How does a binder grip a surface where greasy side chains sit among charged ones? This site on an esterase from Pseudomonadota poses that problem: a helix and a neighboring loop offer leucine, valine, proline and methionine to cover, with arginines and acidic residues to accommodate alongside.

Target sequence: MIVYLHGFNGGGSSAKAAWLRQHLPEITVLSPTYPAHMADLAPTVLRGFFARVRGEHSRDKRLLLVGSSMGGFWARYLAPELGAGMALINPAMHPETDLIGAVGMNKNEATGEEYALTGEQVKALALFKVPKCNPGVPTLVLLDEADEVLDYREAEAFYGDCGRVIVYPGGSHRFDHLAKALSEIRQLHDSL

Starting minibinder, 91 residues: MVEYLRSFDYSKMTTQEKIKVIYKLAEYVIRNPEIEEVYPDRTKEELIEIFAEAAKEKLGFTEEDAEVLKKYAAYFDDNVIRKAIGVLLQV

Predicted starting complex, target first:
Amino acid sequence: MIVYLHGFNGGGSSAKAAWLRQHLPEITVLSPTYPAHMADLAPTVLRGFFARVRGEHSRDKRLLLVGSSMGGFWARYLAPELGAGMALINPAMHPETDLIGAVGMNKNEATGEEYALTGEQVKALALFKVPKCNPGVPTLVLLDEADEVLDYREAEAFYGDCGRVIVYPGGSHRFDHLAKALSEIRQLHDSL
Amino acid sequence: MVEYLRSFDYSKMTTQEKIKVIYKLAEYVIRNPEIEEVYPDRTKEELIEIFAEAAKEKLGFTEEDAEVLKKYAAYFDDNVIRKAIGVLLQV
Repeated sequence: MIVYLHGFNGGGSSAKAAWLRQHLPEITVLSPTYPAHMADLAPTVLRGFFARVRGEHSRDKRLLLVGSSMGGFWARYLAPELGAGMALINPAMHPETDLIGAVGMNKNEATGEEYALTGEQVKALALFKVPKCNPGVPTLVLLDEADEVLDYREAEAFYGDCGRVIVYPGGSHRFDHLAKALSEIRQLHDSL
Repeated sequence: MVEYLRSFDYSKMTTQEKIKVIYKLAEYVIRNPEIEEVYPDRTKEELIEIFAEAAKEKLGFTEEDAEVLKKYAAYFDDNVIRKAIGVLLQV
């Protein structure tokens, strides 16, 4: 089973999740909508989701989290407690600093929600930051060199000792290389 | 959990503090799958409204608190909301 975790102001209707579902028809691909920016709510919502879907798919012994941007931050936090592997796409390493520029009025275009992002909400994300990569978590990291939002070298340095890191030339924060990465994502899923 | 929910003076709490109590209730019912679900035939929209009304009645949530609760309750699965209502109604 693959669970796609969207990033900041995203939702379960993500194009990446739909693309993976289309190109991996033999694998159950699920994509919850969750409040990625809310440190004290996001993990509770996701734990409730995982408890339900693991019960519904109890014969599926494999769990791979595919996390994009802030979804990669939440995958890093949750994967150990779930016994899951993770495939991280341009992951956010420091959302408590990366989102400072987004403080103020926001609209989640995936859900239509309008909300005020506060400095306290951004700061609280630091409480969930995992300080070391975990060699007990099967990890794939997929980076576009030209990510205009995040410095790919931060994720490369953090995961280089405990995961498989692939840096694609060019690209973007949205990640332009999902088709090239598909075989790596499938191989990680099948190895769990 | 019922005793925990009764332990607060909600009239002295901010909306954010009240909502954090709701997150604790949600976490409790997630960790305790044996808790009974109430209202098995209600839609999610109906469950969210019932949950907000119960919070106003049992925890003294204002209309403003209830609007915030409904916004965040939409993220929970129906089974979580049904269990949370069942516990809250015992308060």

The structures and binding effects here are all model predictions, so experiments might show something different.

The binder meets the target through helix 2, helix 4 and the loop after helix 4. Each trial edits the current lead, which at first is the starting design.

## Trial 1: E27F

Problem: Is E27F worth synthesizing for tighter binding?

Solution: No, it is predicted to bind far worse. Binder E27, in helix 2, touches and hydrogen-bonds to target T44 and forms a salt bridge with target R47. Phenylalanine can make neither polar interaction, which may be why the variant cannot be placed reliably on the target.

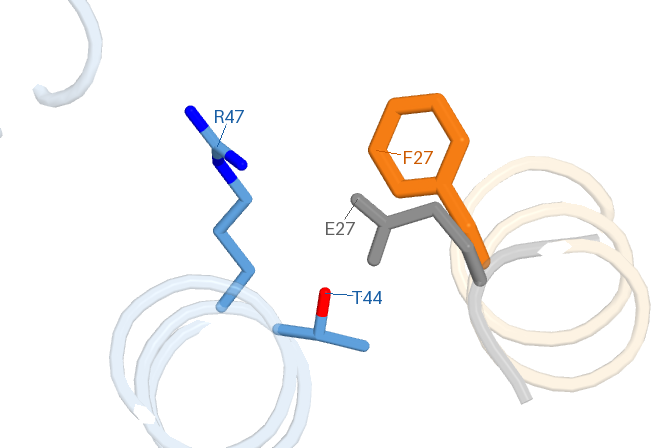
E27F beside target T44 and R47, with the old side chain gray, the new one orange and target residues blue. Each close-up shows one of several predicted models, with close polar atoms joined by dashes; the text follows the consensus of the predictions, so the two can differ.

## Trial 2: D77N

Problem: If we make D77N, do we lose affinity?

Solution: Yes, predicted affinity falls sharply. Binder D77, in the loop, lies against target R52 in a salt bridge. Asparagine keeps the shape but not the charge, and the binding geometry becomes uncertain, suggesting that the charge matters.

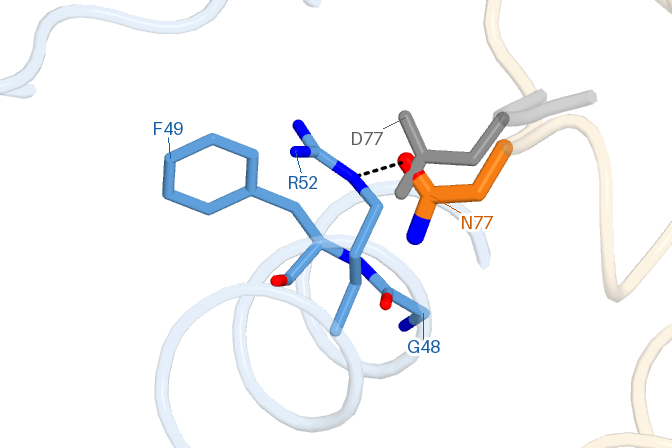
D77N with target G48, F49 and R52.

## Trial 3: Y75V

Problem: Does Y75V compromise binding relative to the current lead?

Solution: Yes, severely, in the prediction. Binder Y75, in helix 4, rests on target Y34, P35 and V45 and hydrogen-bonds to target E113. The variant has no dependable placement; valine is probably too short to cover this patch.

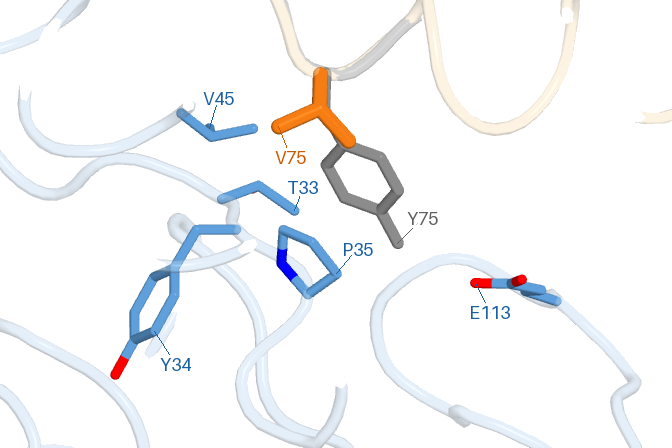
Y75V laid onto the current lead's pose, with target Y34, P35, V45 and E113.

## Trial 4: F76R

Problem: In what direction, if any, would F76R move binding?

Solution: Steeply downward, as modelled. Binder F76, in the loop, nestles against target L41, T44 and V45. Arginine would bring charge into this largely nonpolar spot, a plausible reason no convincing complex emerges.

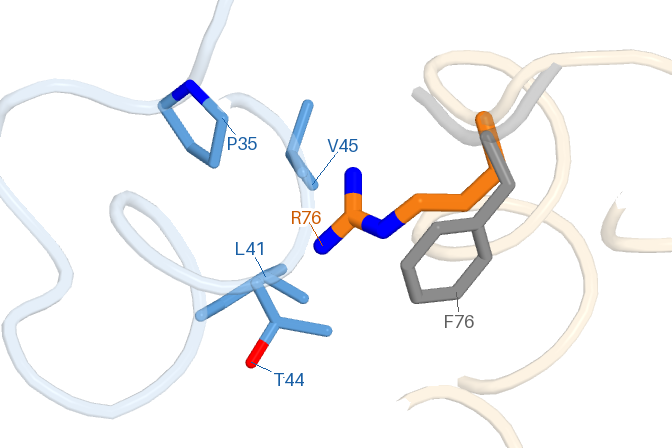
F76R laid onto the current lead's pose, with target P35, L41, T44 and V45.

## Trial 5: F76V

Problem: Should we expect F76V to leave binding intact, or change it?

Solution: Expect a large change for the worse, with the binder's placement left unclear. Valine is nonpolar, but it likely cannot fill the space the ring occupies against target L41, T44 and V45.

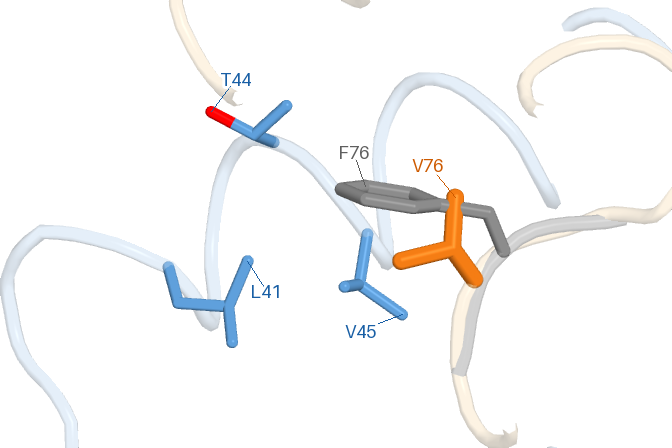
F76V laid onto the current lead's pose, with target L41, T44 and V45.

## Trial 6: F76Y

Problem: Is F76Y worth making if we want tighter binding?

Solution: No, computed binding is much weaker, and the fit is again uncertain. Tyrosine keeps the ring but adds a hydroxyl, which may be crowded or cut off from water near target L41, T44 and V45.

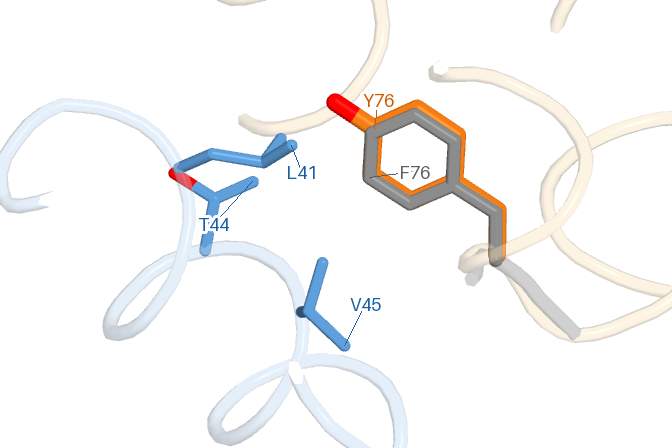
F76Y with target L41, T44 and V45.

## Trial 7: N79Q

Problem: Do we lose affinity with N79Q?

Solution: Yes, modelled affinity drops greatly. Binder N79, in helix 5, has no persistent target contact, yet lengthening it by a methylene leaves no trustworthy complex. The contacts do not explain this.

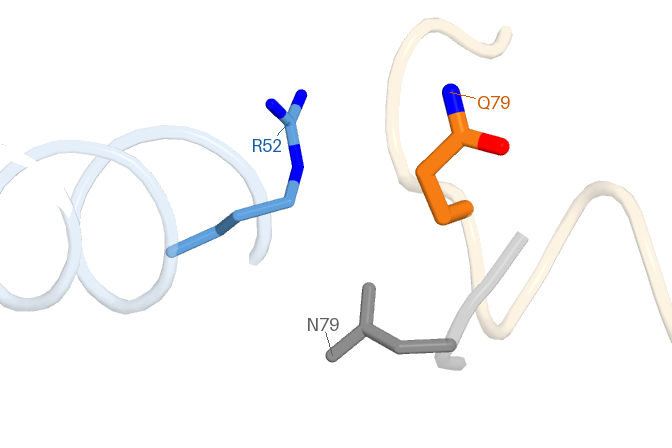
N79Q with target R52.

## Trial 8: Y75K

Problem: Does Y75K compromise binding?

Solution: Yes, predicted binding suffers heavily, and no clear arrangement emerges. Lysine could in principle pair with target E113, but its flexible chain is probably a poor substitute for a ring against target Y34, P35 and V45.

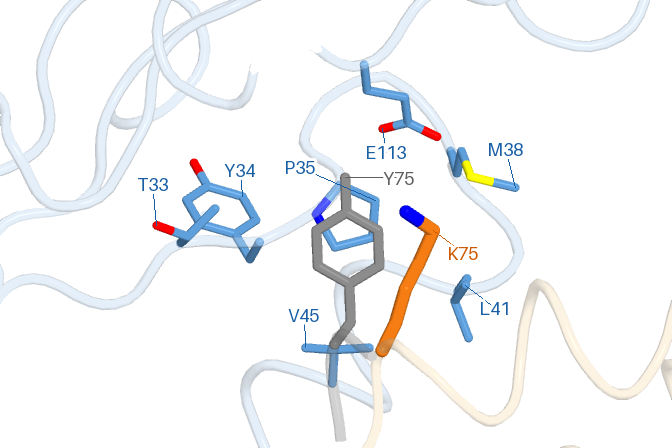
Y75K with target Y34, P35, V45 and E113.

## Trial 9: A26I

Problem: Which way, if any, would A26I move binding?

Solution: Downward, by prediction. Binder A26, in helix 2, only grazes target T44. Isoleucine presses against it, and binder Y75 gains contact with target L41. These added contacts do not explain the loss, though the branched side chain may strain the fit.

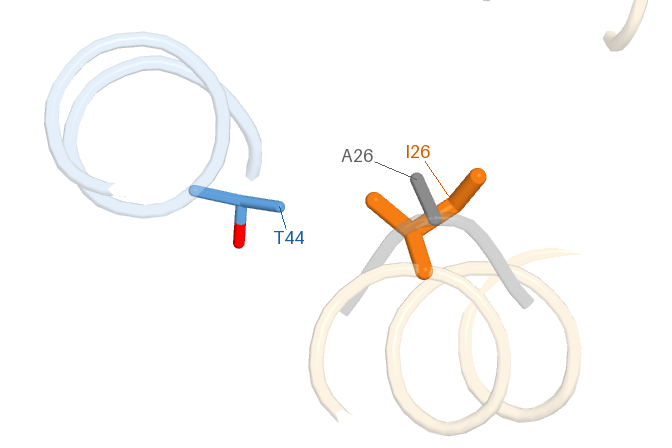
A26I with target T44.

## Trial 10: K71I

Problem: Should K71I leave binding intact, or change it?

Solution: It changes computed binding much for the worse. Binder K71, in helix 4, forms a salt bridge with target E113, whereas isoleucine makes no lasting target contact. Losing that charge pair is the likely cost.

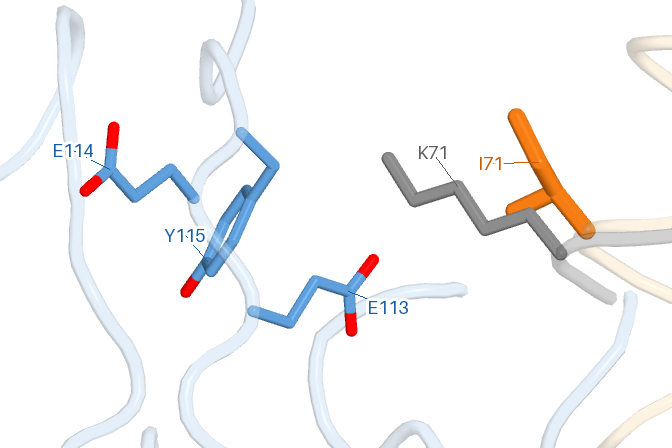
K71I with target E113, E114 and Y115.

## Trial 11: I30S

Problem: Is I30S worth synthesizing to tighten binding?

Solution: No, it is expected to bind far worse. Binder I30, in helix 2, covers target G48, where the absence of a side chain exposes the backbone. Small, polar serine probably cannot cover that surface, and the variant's placement is unresolved.

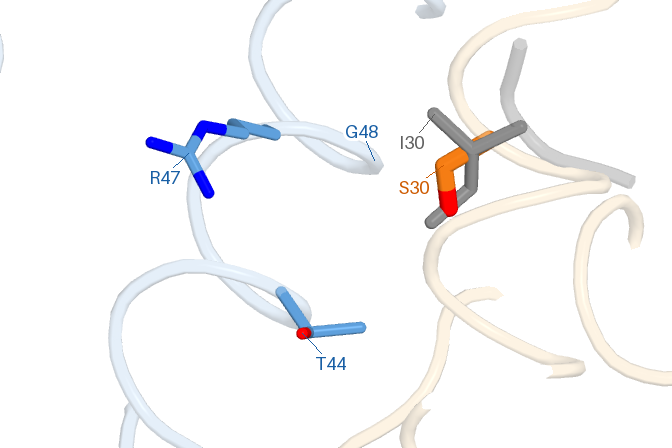
I30S with target T44, R47 and G48.

## Trial 12: Y75W

Problem: If we make Y75W, do we lose affinity?

Solution: No, predicted affinity rises greatly. Tryptophan gives up the hydrogen bond to target E113, keeps target Y34, P35 and V45, and also reaches T33 and L41. Binder E27 and I30 now pack against target R47. Given the valine and lysine results, a broad aromatic face seems to matter more than the hydrogen bond. Y75W enters the current lead.

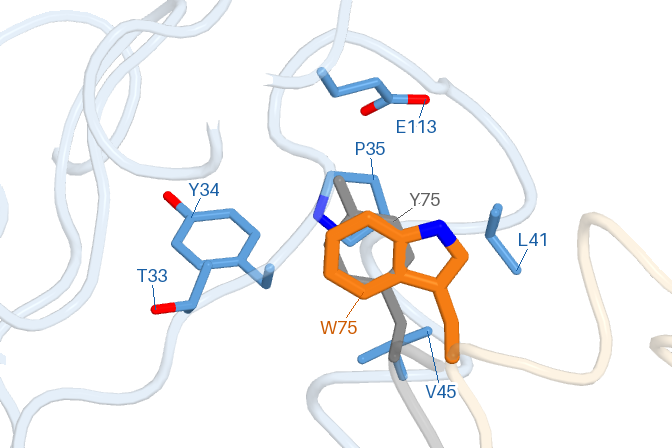
Y75W with target T33, Y34, P35, L41, V45 and E113.

## Trial 13: T14S

Problem: Does T14S compromise binding relative to the current lead?

Solution: No, predicted binding roughly matches it. Neither residue at this binder loop position steadily touches the target, so the lost methyl group presumably matters little. T14 stays.

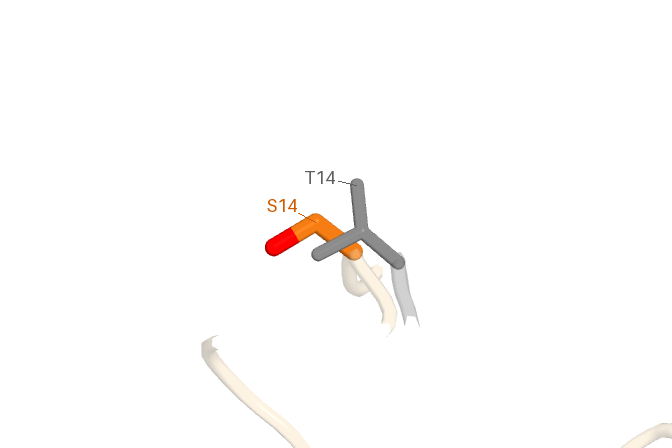
T14S, with no target residue near enough to draw.

## Trial 14: N79F

Problem: In what direction, if any, would N79F move binding?

Solution: Upward, as computed. Where asparagine holds no stable contact, phenylalanine lies against target G48 and R52, and binder D77 gains a hydrogen bond to the backbone of target F49. A flat ring probably suits glycine and arginine surfaces as glutamine does not, although N79Q is assessed without Y75W. N79F joins Y75W in the current lead.

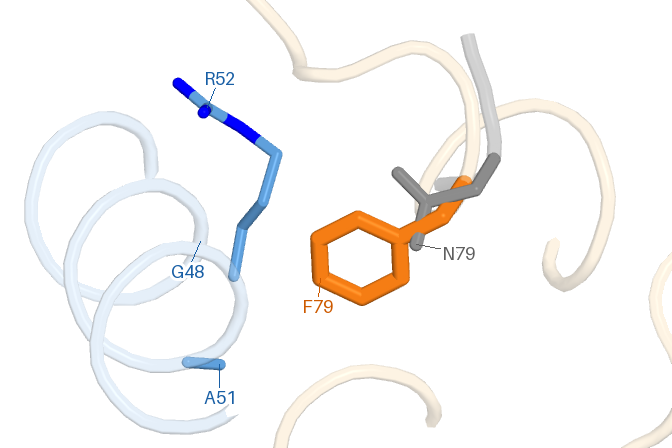
N79F with target G48, A51 and R52.

## Trial 15: Y23I

Problem: Should we expect Y23I to leave binding intact, or change it?

Solution: Expect a change for the better. Binder Y23, in helix 2, leans on target D40 and L41; isoleucine meets target T44 instead. Binder Y72 gains a hydrogen bond to target D40, while binder F76 loses touch with target T44 and V45. The smaller side chain may let the interface settle more favorably overall. Y23I is carried forward.

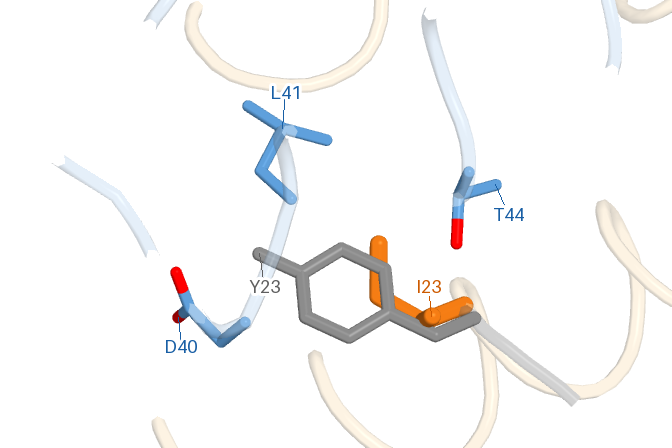
Y23I with target D40, L41 and T44.

## Trial 16: L89K

Problem: Is L89K worth synthesizing for tighter binding?

Solution: Probably not; modelled binding looks about unchanged. Neither leucine nor lysine at this position in binder helix 5 engages the target consistently, which likely explains the indifference. L89 stays.

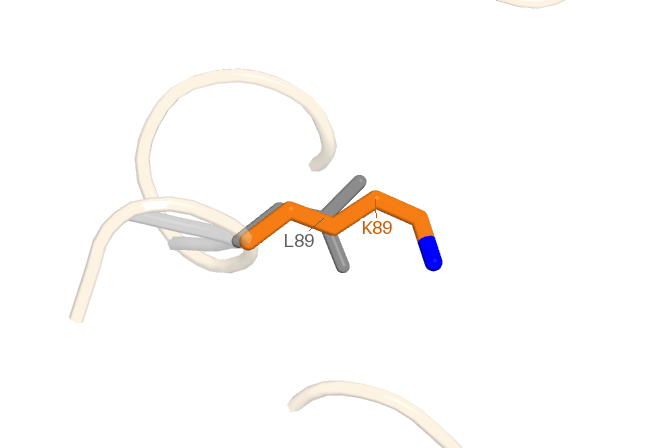
L89K, with no target residue near enough to draw.

## What this target wants

The best design carries Y23I, Y75W and N79F. Its interface is modelled with confidence, and its predicted binding is far better than that of the start.

Final sequence: MVEYLRSFDYSKMTTQEKIKVIIKLAEYVIRNPEIEEVYPDRTKEELIEIFAEAAKEKLGFTEEDAEVLKKYAAWFDDFVIRKAIGVLLQV

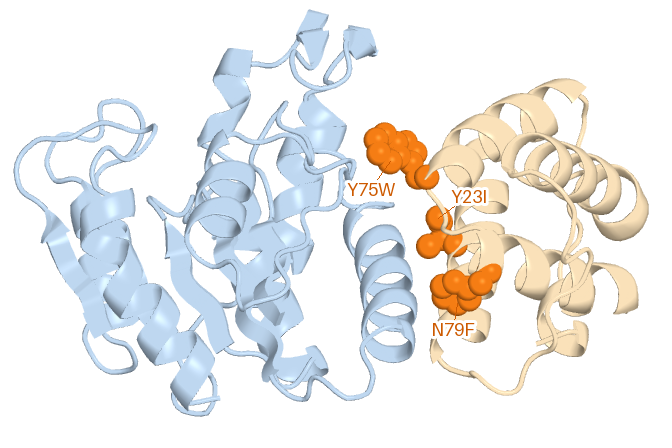
The final complex, with the target pale blue, the binder pale orange and side chains that differ from the start as orange spheres.

The predictions favor well-fitted aromatic rings on the binder: tryptophan at 75 across target T33, Y34, P35 and L41, phenylalanine at 76 against target L41, and phenylalanine at 79 over target G48 and R52. In binder helix 2, they favor isoleucine at 23 against target T44, isoleucine at 30 over target R47 and G48, and alanine rather than isoleucine at 26.

Around this packing, they favor acidic binder residues facing the target's arginines, E27 with R47 and D77 with R52, while binder Y72 hydrogen-bonds to target D40. Lysine is preferred to isoleucine at binder position 71 in the starting design, although its salt bridge to target E113 is absent from the final interface.

They argue against removing those binder charges, shrinking position 30, or giving up the ring at 75 or 76. Even modest edits such as F76Y and N79Q carry large predicted costs.